Researcher: The target is the FKBP-type PPIase domain of Prochlorococcus marinus trigger factor: GDIALVSFKGSFSDDGSEIEGGSADSIEIELEQGRMIPGFIEGVIGMNINDEKTLKCEFPKDYHQEEAKGRKAEFNVSLEDLKIKELP

The starting nanobody, numbered sequentially rather than by an antibody scheme, is: QVQLVESGGGPVEAGGSLRLSCAASGRTSNIYAMAWFRQAPGKEREFLSVLFWSSGSTSIADSVKGRFTMSRDPAKITVYLQMNGLKPEDTAVYYCAALLTGLALNPDSWEFYDDWGQGTQVTVSS

Modelled complex:
Amino acid sequence: GDIALVSFKGSFSDDGSEIEGGSADSIEIELEQGRMIPGFIEGVIGMNINDEKTLKCEFPKDYHQEEAKGRKAEFNVSLEDLKIKELP
Amino acid sequence: QVQLVESGGGPVEAGGSLRLSCAASGRTSNIYAMAWFRQAPGKEREFLSVLFWSSGSTSIADSVKGRFTMSRDPAKITVYLQMNGLKPEDTAVYYCAALLTGLALNPDSWEFYDDWGQGTQVTVSS
Repeated sequence: GDIALVSFKGSFSDDGSEIEGGSADSIEIELEQGRMIPGFIEGVIGMNINDEKTLKCEFPKDYHQEEAKGRKAEFNVSLEDLKIKELP
Repeated sequence: QVQLVESGGGPVEAGGSLRLSCAASGRTSNIYAMAWFRQAPGKEREFLSVLFWSSGSTSIADSVKGRFTMSRDPAKITVYLQMNGLKPEDTAVYYCAALLTGLALNPDSWEFYDDWGQGTQVTVSS
């Protein structure tokens, strides 16, 4: 899939607390469904460069981070750039 | 993203020990976790250990539990893999990898890591 350069800040919907590892500044992510928590990649795919969007997601119940398991979250995402994935 | 450089590999006799290092540089403020994998000829990359950067907590694969431990030096942005009781079956290229977000689904699967070191060869003679 394509590569998106994003910044995002995440918080839990129930108490507004910050999510460990749920925020990032200008990282590249591959836009391939199934790589990240449900809803995140899907939400980014519809964005245009320089868009800001709040995505609503839910962490899987078996997630590796104990405090996040099964919790609903909101992510404020900025799409900074979009690249075509280079073939080998 | 993050540049990763492994070191510390080499030949070692069975029963011996090695400590691998992986130094991270670049945009290291985004590191959520760092992990060790290995790949023997003709096999897929095998998960060995992951360290979650904020807490320092680790998880280690059952196949090496009791023999391998992972640790870090946060001042150097470096992780280590201490390998004891080495066996010929441990012969492989050992890779360091980084996760830059806690939103990846599975830190035990190599497919979710985008930033990788070049690898360091460990060869265990009988």

How does it sit?

Modeller: Every structure and outcome here is computed, not measured. The binder's CDR3 sets L103 among target F8, M36, F40, F59 and F75, and runs along target R35. CDR1 lies by target D25 and I27, and CDR2 by target E20 and H64.

Researcher: Binder T101 hydrogen-bonds to target G21's backbone and touches I27, while L103 fills that hydrophobic pocket. T101Y/L103F: keep or toss?

Modeller: Toss; predicted binding worsens sharply. No reliable pose emerges. Two added rings may crowd the site, though either could be responsible.

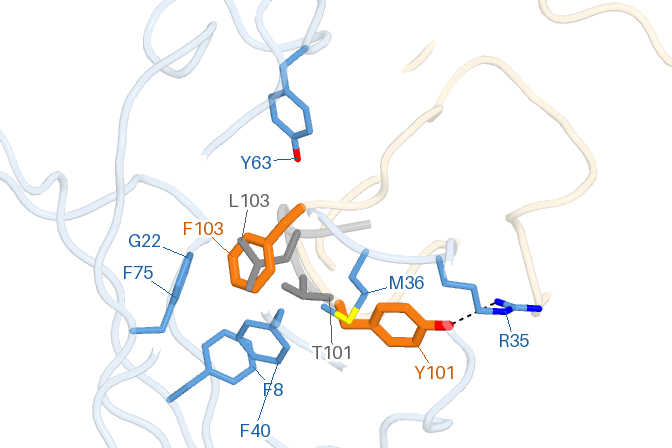
T101Y/L103F near target F8, F40 and F75, with old side chains gray, new ones orange and target residues blue. Here and below, any dashes link polar atoms that lie close in one sampled model; the discussion ignores those that don't recur across predictions.

Researcher: Binder F112 rests on target R35, and D114 forms a salt bridge with it. Is F112Y/D114N better, worse or a tie?

Modeller: A predicted tie, so it is left out. Y112 still rests on R35, and N114 hydrogen-bonds to target E28's backbone. Binder R27 also loses its salt bridge to target D25, so neither bridge looks essential.

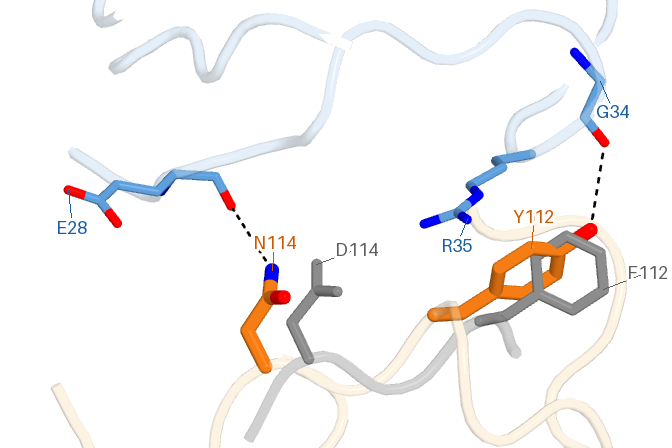
F112Y/D114N near target E28 and R35.

Researcher: Binder S54 touches and hydrogen-bonds to target E20, which S55 only grazes. Would S54K/S55H beat the running best?

Modeller: Most likely, yes; it is predicted to bind better and becomes the running best. K54 lies against E20 without the hydrogen bond, and H55 stays marginal. Positive charge beside a glutamate may help, but neither mutation is isolated.

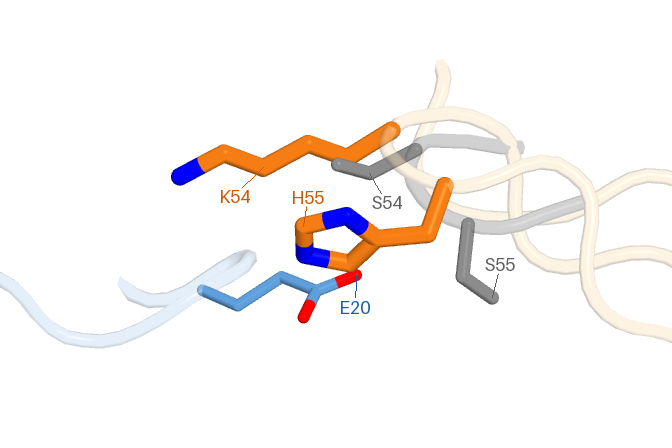
S54K/S55H beside target E20.

Researcher: Binder Y32 lies on target E20 and G21 and hydrogen-bonds to H64 and Q65. Is Y32P good or bad for binding?

Modeller: Very bad, by prediction. The model cannot place the binder with confidence. Proline restricts the backbone and offers little reach, so it may distort CDR1.

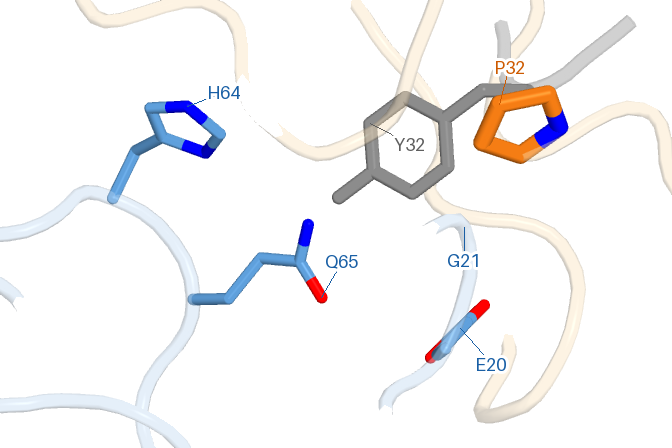
Y32P near target E20, G21, H64 and Q65.

Researcher: Binder N30 touches target A24 and I27 and bonds to D25's backbone. G102 makes backbone hydrogen bonds with target G21 and Y63. Is N30Y/G102N worth keeping?

Modeller: No, predicted binding declines. Y30 adds packing on D25, and N102 adds bonds to target E20, Y63 and Q65, but binder Y32 loses its bonds to H64 and Q65. The new contacts may simply displace existing ones.

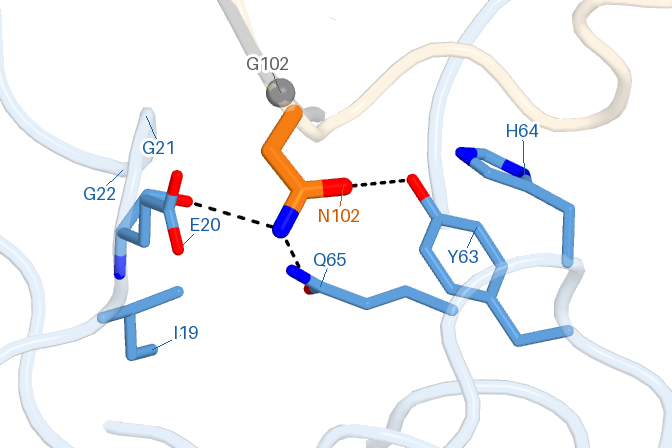
G102N among target E20, G21, Y63 and Q65.

Researcher: Binder A104's backbone bonds to target Y63, L105 covers target G34 through I37, and P107 touches H64. Keep or toss A104R/L105S/P107T?

Modeller: Keep; predicted binding improves, making this the running best. R104 reaches target E28's backbone and lies on M36. S105 retains leucine's backbone pairing with target R35 and bonds to G34's backbone, while T107 still touches H64. The added polar bonds may help, though the credit cannot be divided here.

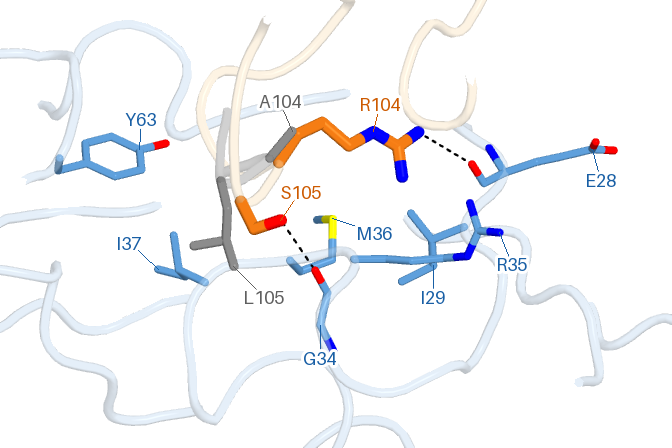
A104R and L105S near target E28, G34, R35 and M36.

Researcher: Binder R27 now just brushes target D25 and S26, S105 bonds to G34 and R35, and F112 rests on R35. How would you tag R27T/S105G/F112M?

Modeller: A tie in the prediction, so nothing changes. T27 makes no lasting contact, G105 keeps only the backbone pairing, and M112 still rests on R35. The serine hydroxyl and aromatic ring both seem dispensable.

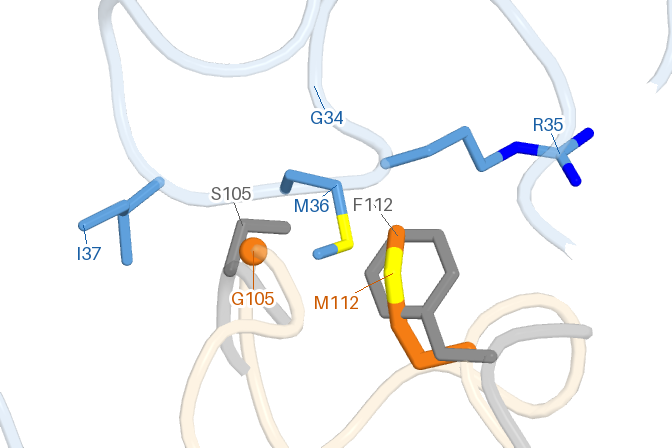
S105G and F112M near target G34 and R35.

Researcher: Binder L103 sits against target F8, G22, F40, F59 and F75, its backbone paired with I37. Would L103R outdo the running best?

Modeller: Probably not; it is predicted to fall far short, with no trustworthy pose. Burying a long, charged side chain among phenylalanines is likely costly.

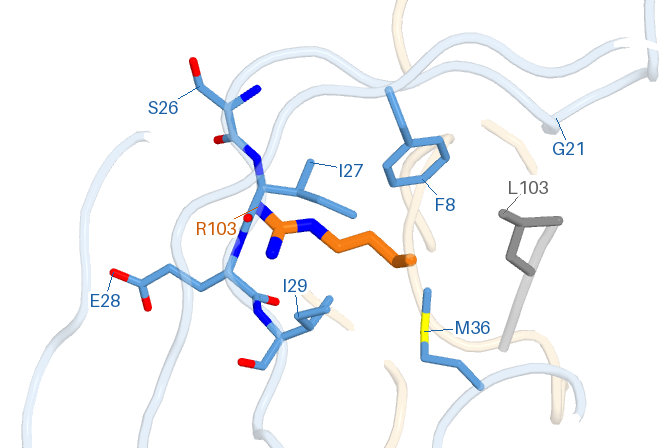
L103R overlaid on the earlier design's pose, near target F8, I27 and M36.

Researcher: Binder T101 contacts target G21 and I27, while R104 contacts E28 and M36. Good or bad: T101I/R104N?

Modeller: Bad, with a large predicted loss. I101 packs against target F8 and I27 but drops the G21 hydrogen bond, and N104 hardly reaches anything. Either loss could explain it.

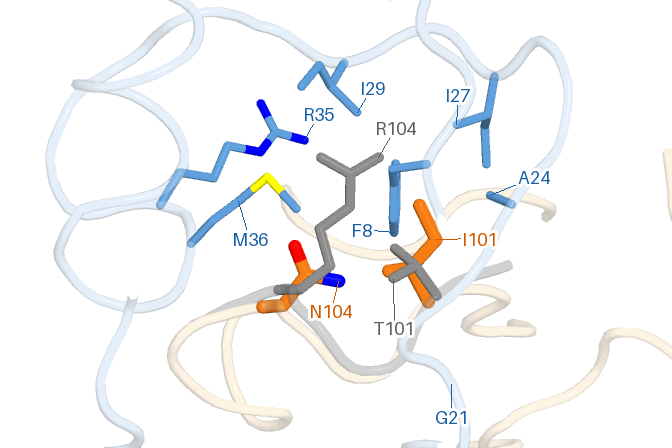
T101I/R104N near target F8, G21, I27 and M36.

Researcher: Would R104V alone be worth adopting, given the arginine's contacts with target E28 and M36?

Modeller: No, binding is expected to decline. V104 has only a backbone bond to target Y63. Binder N30 regains contacts with target D25 and I27, but these apparently cannot replace arginine's reach.

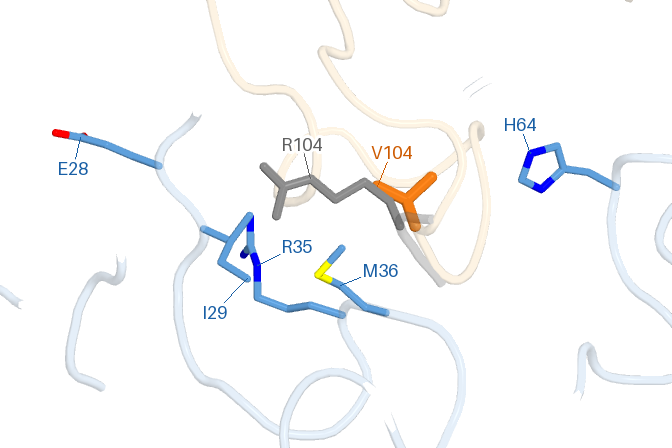
R104V near target E28, R35 and M36.

Researcher: Binder N30 now only skims target D25, and D114 only skims E28. N30Y/D114G: keep or toss?

Modeller: Toss; modelled binding falls steeply. Y30 touches target A24 and bonds to D25, G114 has no stable contact, and binder R104 loses its bond to E28. Glycine might loosen CDR3, but Y30 also appears in an earlier losing pair, so the cause stays open.

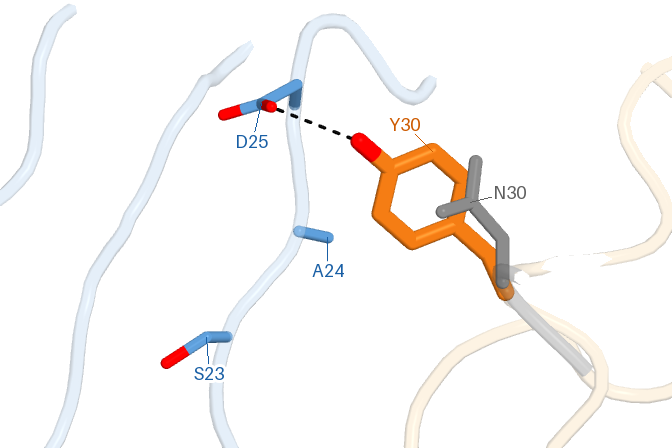
N30Y beside target S23, A24 and D25.

Researcher: Binder L103 still occupies the target's phenylalanine pocket. Better, worse or tie for L103V?

Modeller: A predicted tie, and leucine stays. V103 keeps target F8, F59, F75 and the I37 backbone pairing, trading G22 and F40 for M36. The pocket seems to accept a smaller branched hydrocarbon.

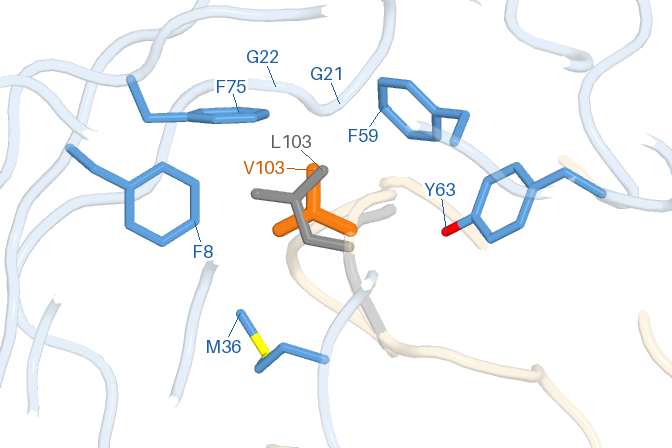
L103V among target F8, M36, F59 and F75.

Researcher: Binder K54 touches target E20, L103 fills the pocket, and S105 bonds to G34 and R35. Would K54P/L103F/S105N beat the running best?

Modeller: Probably not; predicted binding is far poorer, and the pose is uncertain. Both variants carrying F103 end this way, which suggests crowding, but both contain other mutations too.

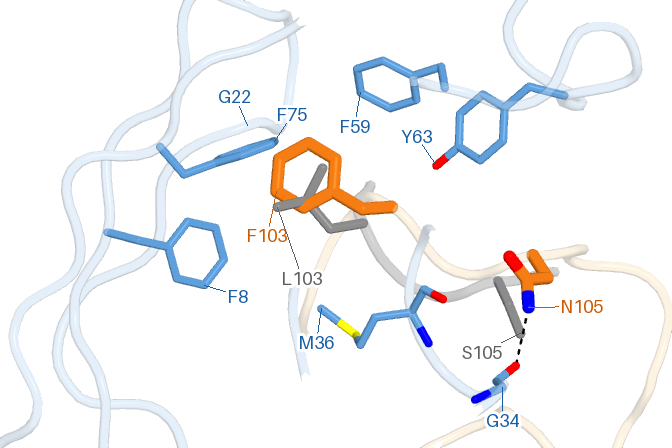
L103F and S105N near target F8, G34, F59 and F75.

Researcher: Binder Y32 touches target E20, G21 and H64, with hydrogen bonds to H64 and Q65. Is Y32L good or bad?

Modeller: Good, according to the prediction, and it becomes the running best. L32 keeps the packing on E20 and G21 without those bonds, and binder K54 gains a salt bridge to target E67. A smaller side chain that still packs, without proline's constraint, may let the loops settle differently.

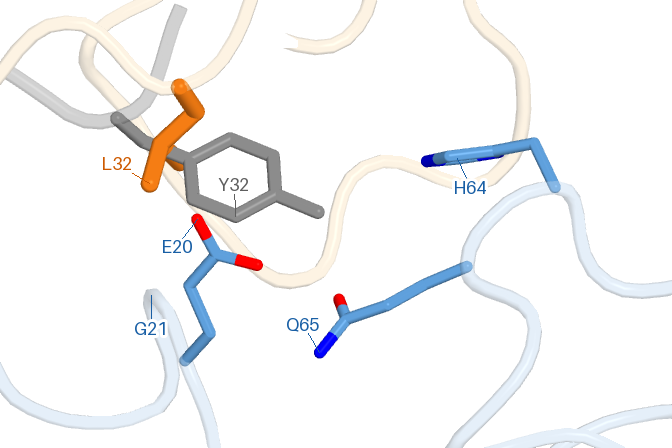
Y32L near target E20, G21, H64 and Q65.

Researcher: Binder L103 sits in the pocket and F112 against target R35. Would L103M/F112S be worth keeping?

Modeller: No, predicted binding drops heavily. M103 retains most pocket contacts but misses target F40, S112 loses R35, and binder K54's bridge to E67 disappears. Position 112 may need bulk, although methionine at 103 could equally be the problem.

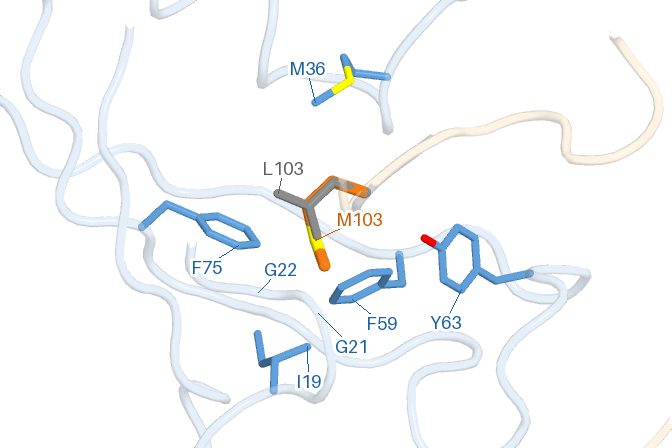
L103M among target M36, F59 and F75.

Researcher: Binder N106 grazes target H64, and T107 rests against it. Keep or toss N106S/T107N?

Modeller: Toss; predicted binding is much weaker, with no dependable pose. Such modest contacts do not explain that. These residues may help shape CDR3.

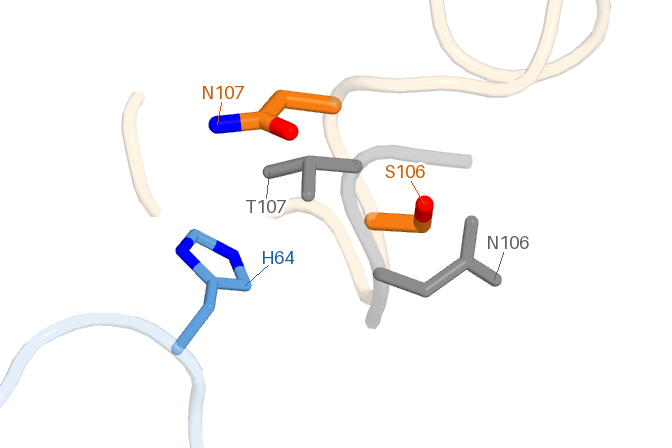
N106S/T107N beside target H64.

Researcher: Binder G102 now makes only glancing contact with target G21 and M36. Which tag for G102S?

Modeller: Worse, by a wide predicted margin. S102 bonds to G21's backbone, but binder L32 loses target E20 and G21, and L103 loses G22. As with asparagine earlier, a side chain here seems to disturb its neighbours.

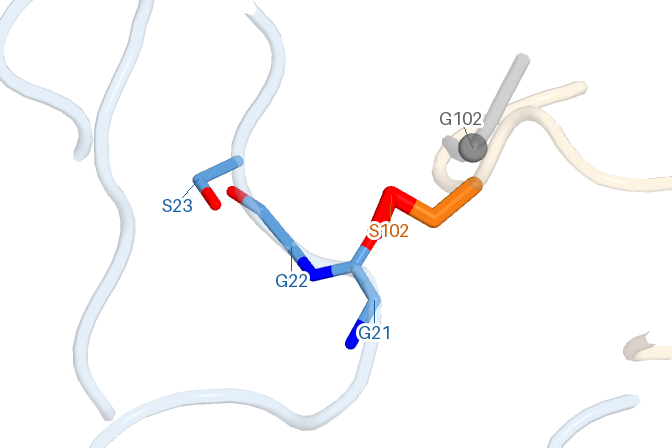
G102S beside target G21, G22 and S23.

Researcher: Binder R104 now lies on target M36, near the like-charged R35, with its backbone bonded to Y63. Would R104Q beat the running best?

Modeller: Probably not; it is expected to fall well short. Q104 keeps only the Y63 bond. Like valine and asparagine, it fails to pack on M36, so arginine's length seems to outweigh any repulsion.

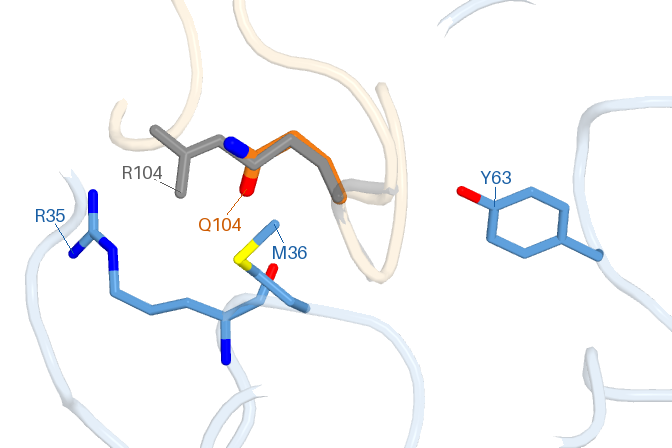
R104Q near target R35, M36 and Y63.

Researcher: Binder E111 forms a salt bridge with target R35. Good or bad: E111D?

Modeller: Neither; predicted binding holds level, and glutamate stays. D111 makes the same bridge, so either length appears to serve.

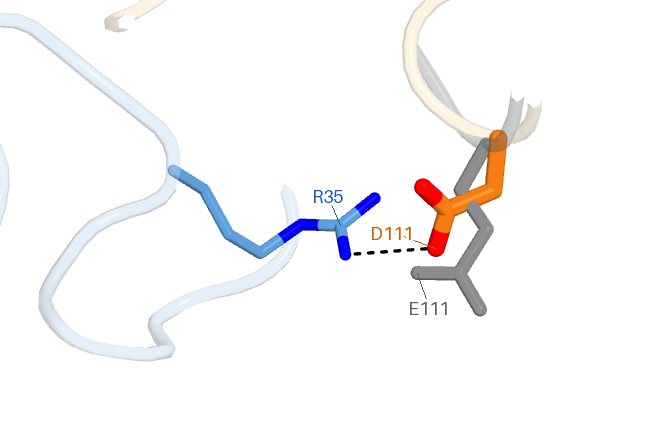
E111D beside target R35.

Researcher: Which design is best overall?

Modeller: The one carrying Y32L/S54K/S55H/A104R/L105S/P107T, which has a confident modelled interface and far better predicted binding than the start: QVQLVESGGGPVEAGGSLRLSCAASGRTSNILAMAWFRQAPGKEREFLSVLFWKHGSTSIADSVKGRFTMSRDPAKITVYLQMNGLKPEDTAVYYCAALLTGLRSNTDSWEFYDDWGQGTQVTVSS

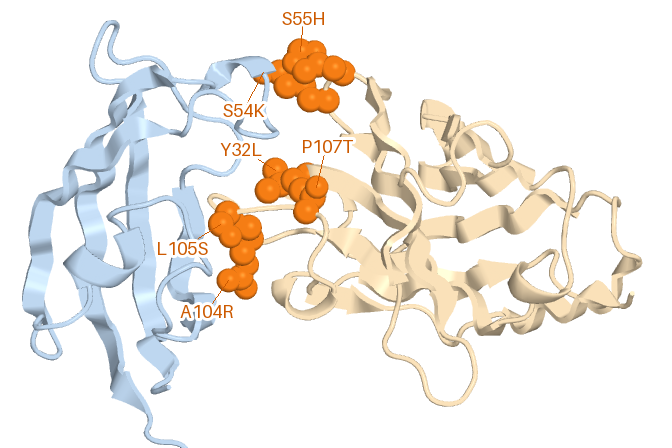
The final complex, with the target pale blue, the binder pale orange and side chains changed from the start as orange spheres.

Researcher: What does this target want from a binder?

Modeller: The predictions favor leucine or valine at binder position 103, in the pocket lined by target F8, F40, F59 and F75, with its backbone paired to I37. Beside it they favor glycine at 102 and arginine at 104, stretched over target M36. Position 105 pairs with target R35 through its backbone and can be small. R35 also takes an acid at 111 and a sizeable, largely nonpolar side chain at 112.

Around that core, they favor leucine at binder 32 against target E20 and G21, and a design with K54 near target E20 and E67. Binder F52 and T107 cover target H64.

They disfavor arginine at 103, proline at 32, serine at 102 and shorter replacements for R104. Phenylalanine at 103, tyrosine at 30 and changing 106 and 107 together are suspect on less direct evidence. Extra hydrogen bonds alone are a poor guide, since several steps add them and still lose predicted binding.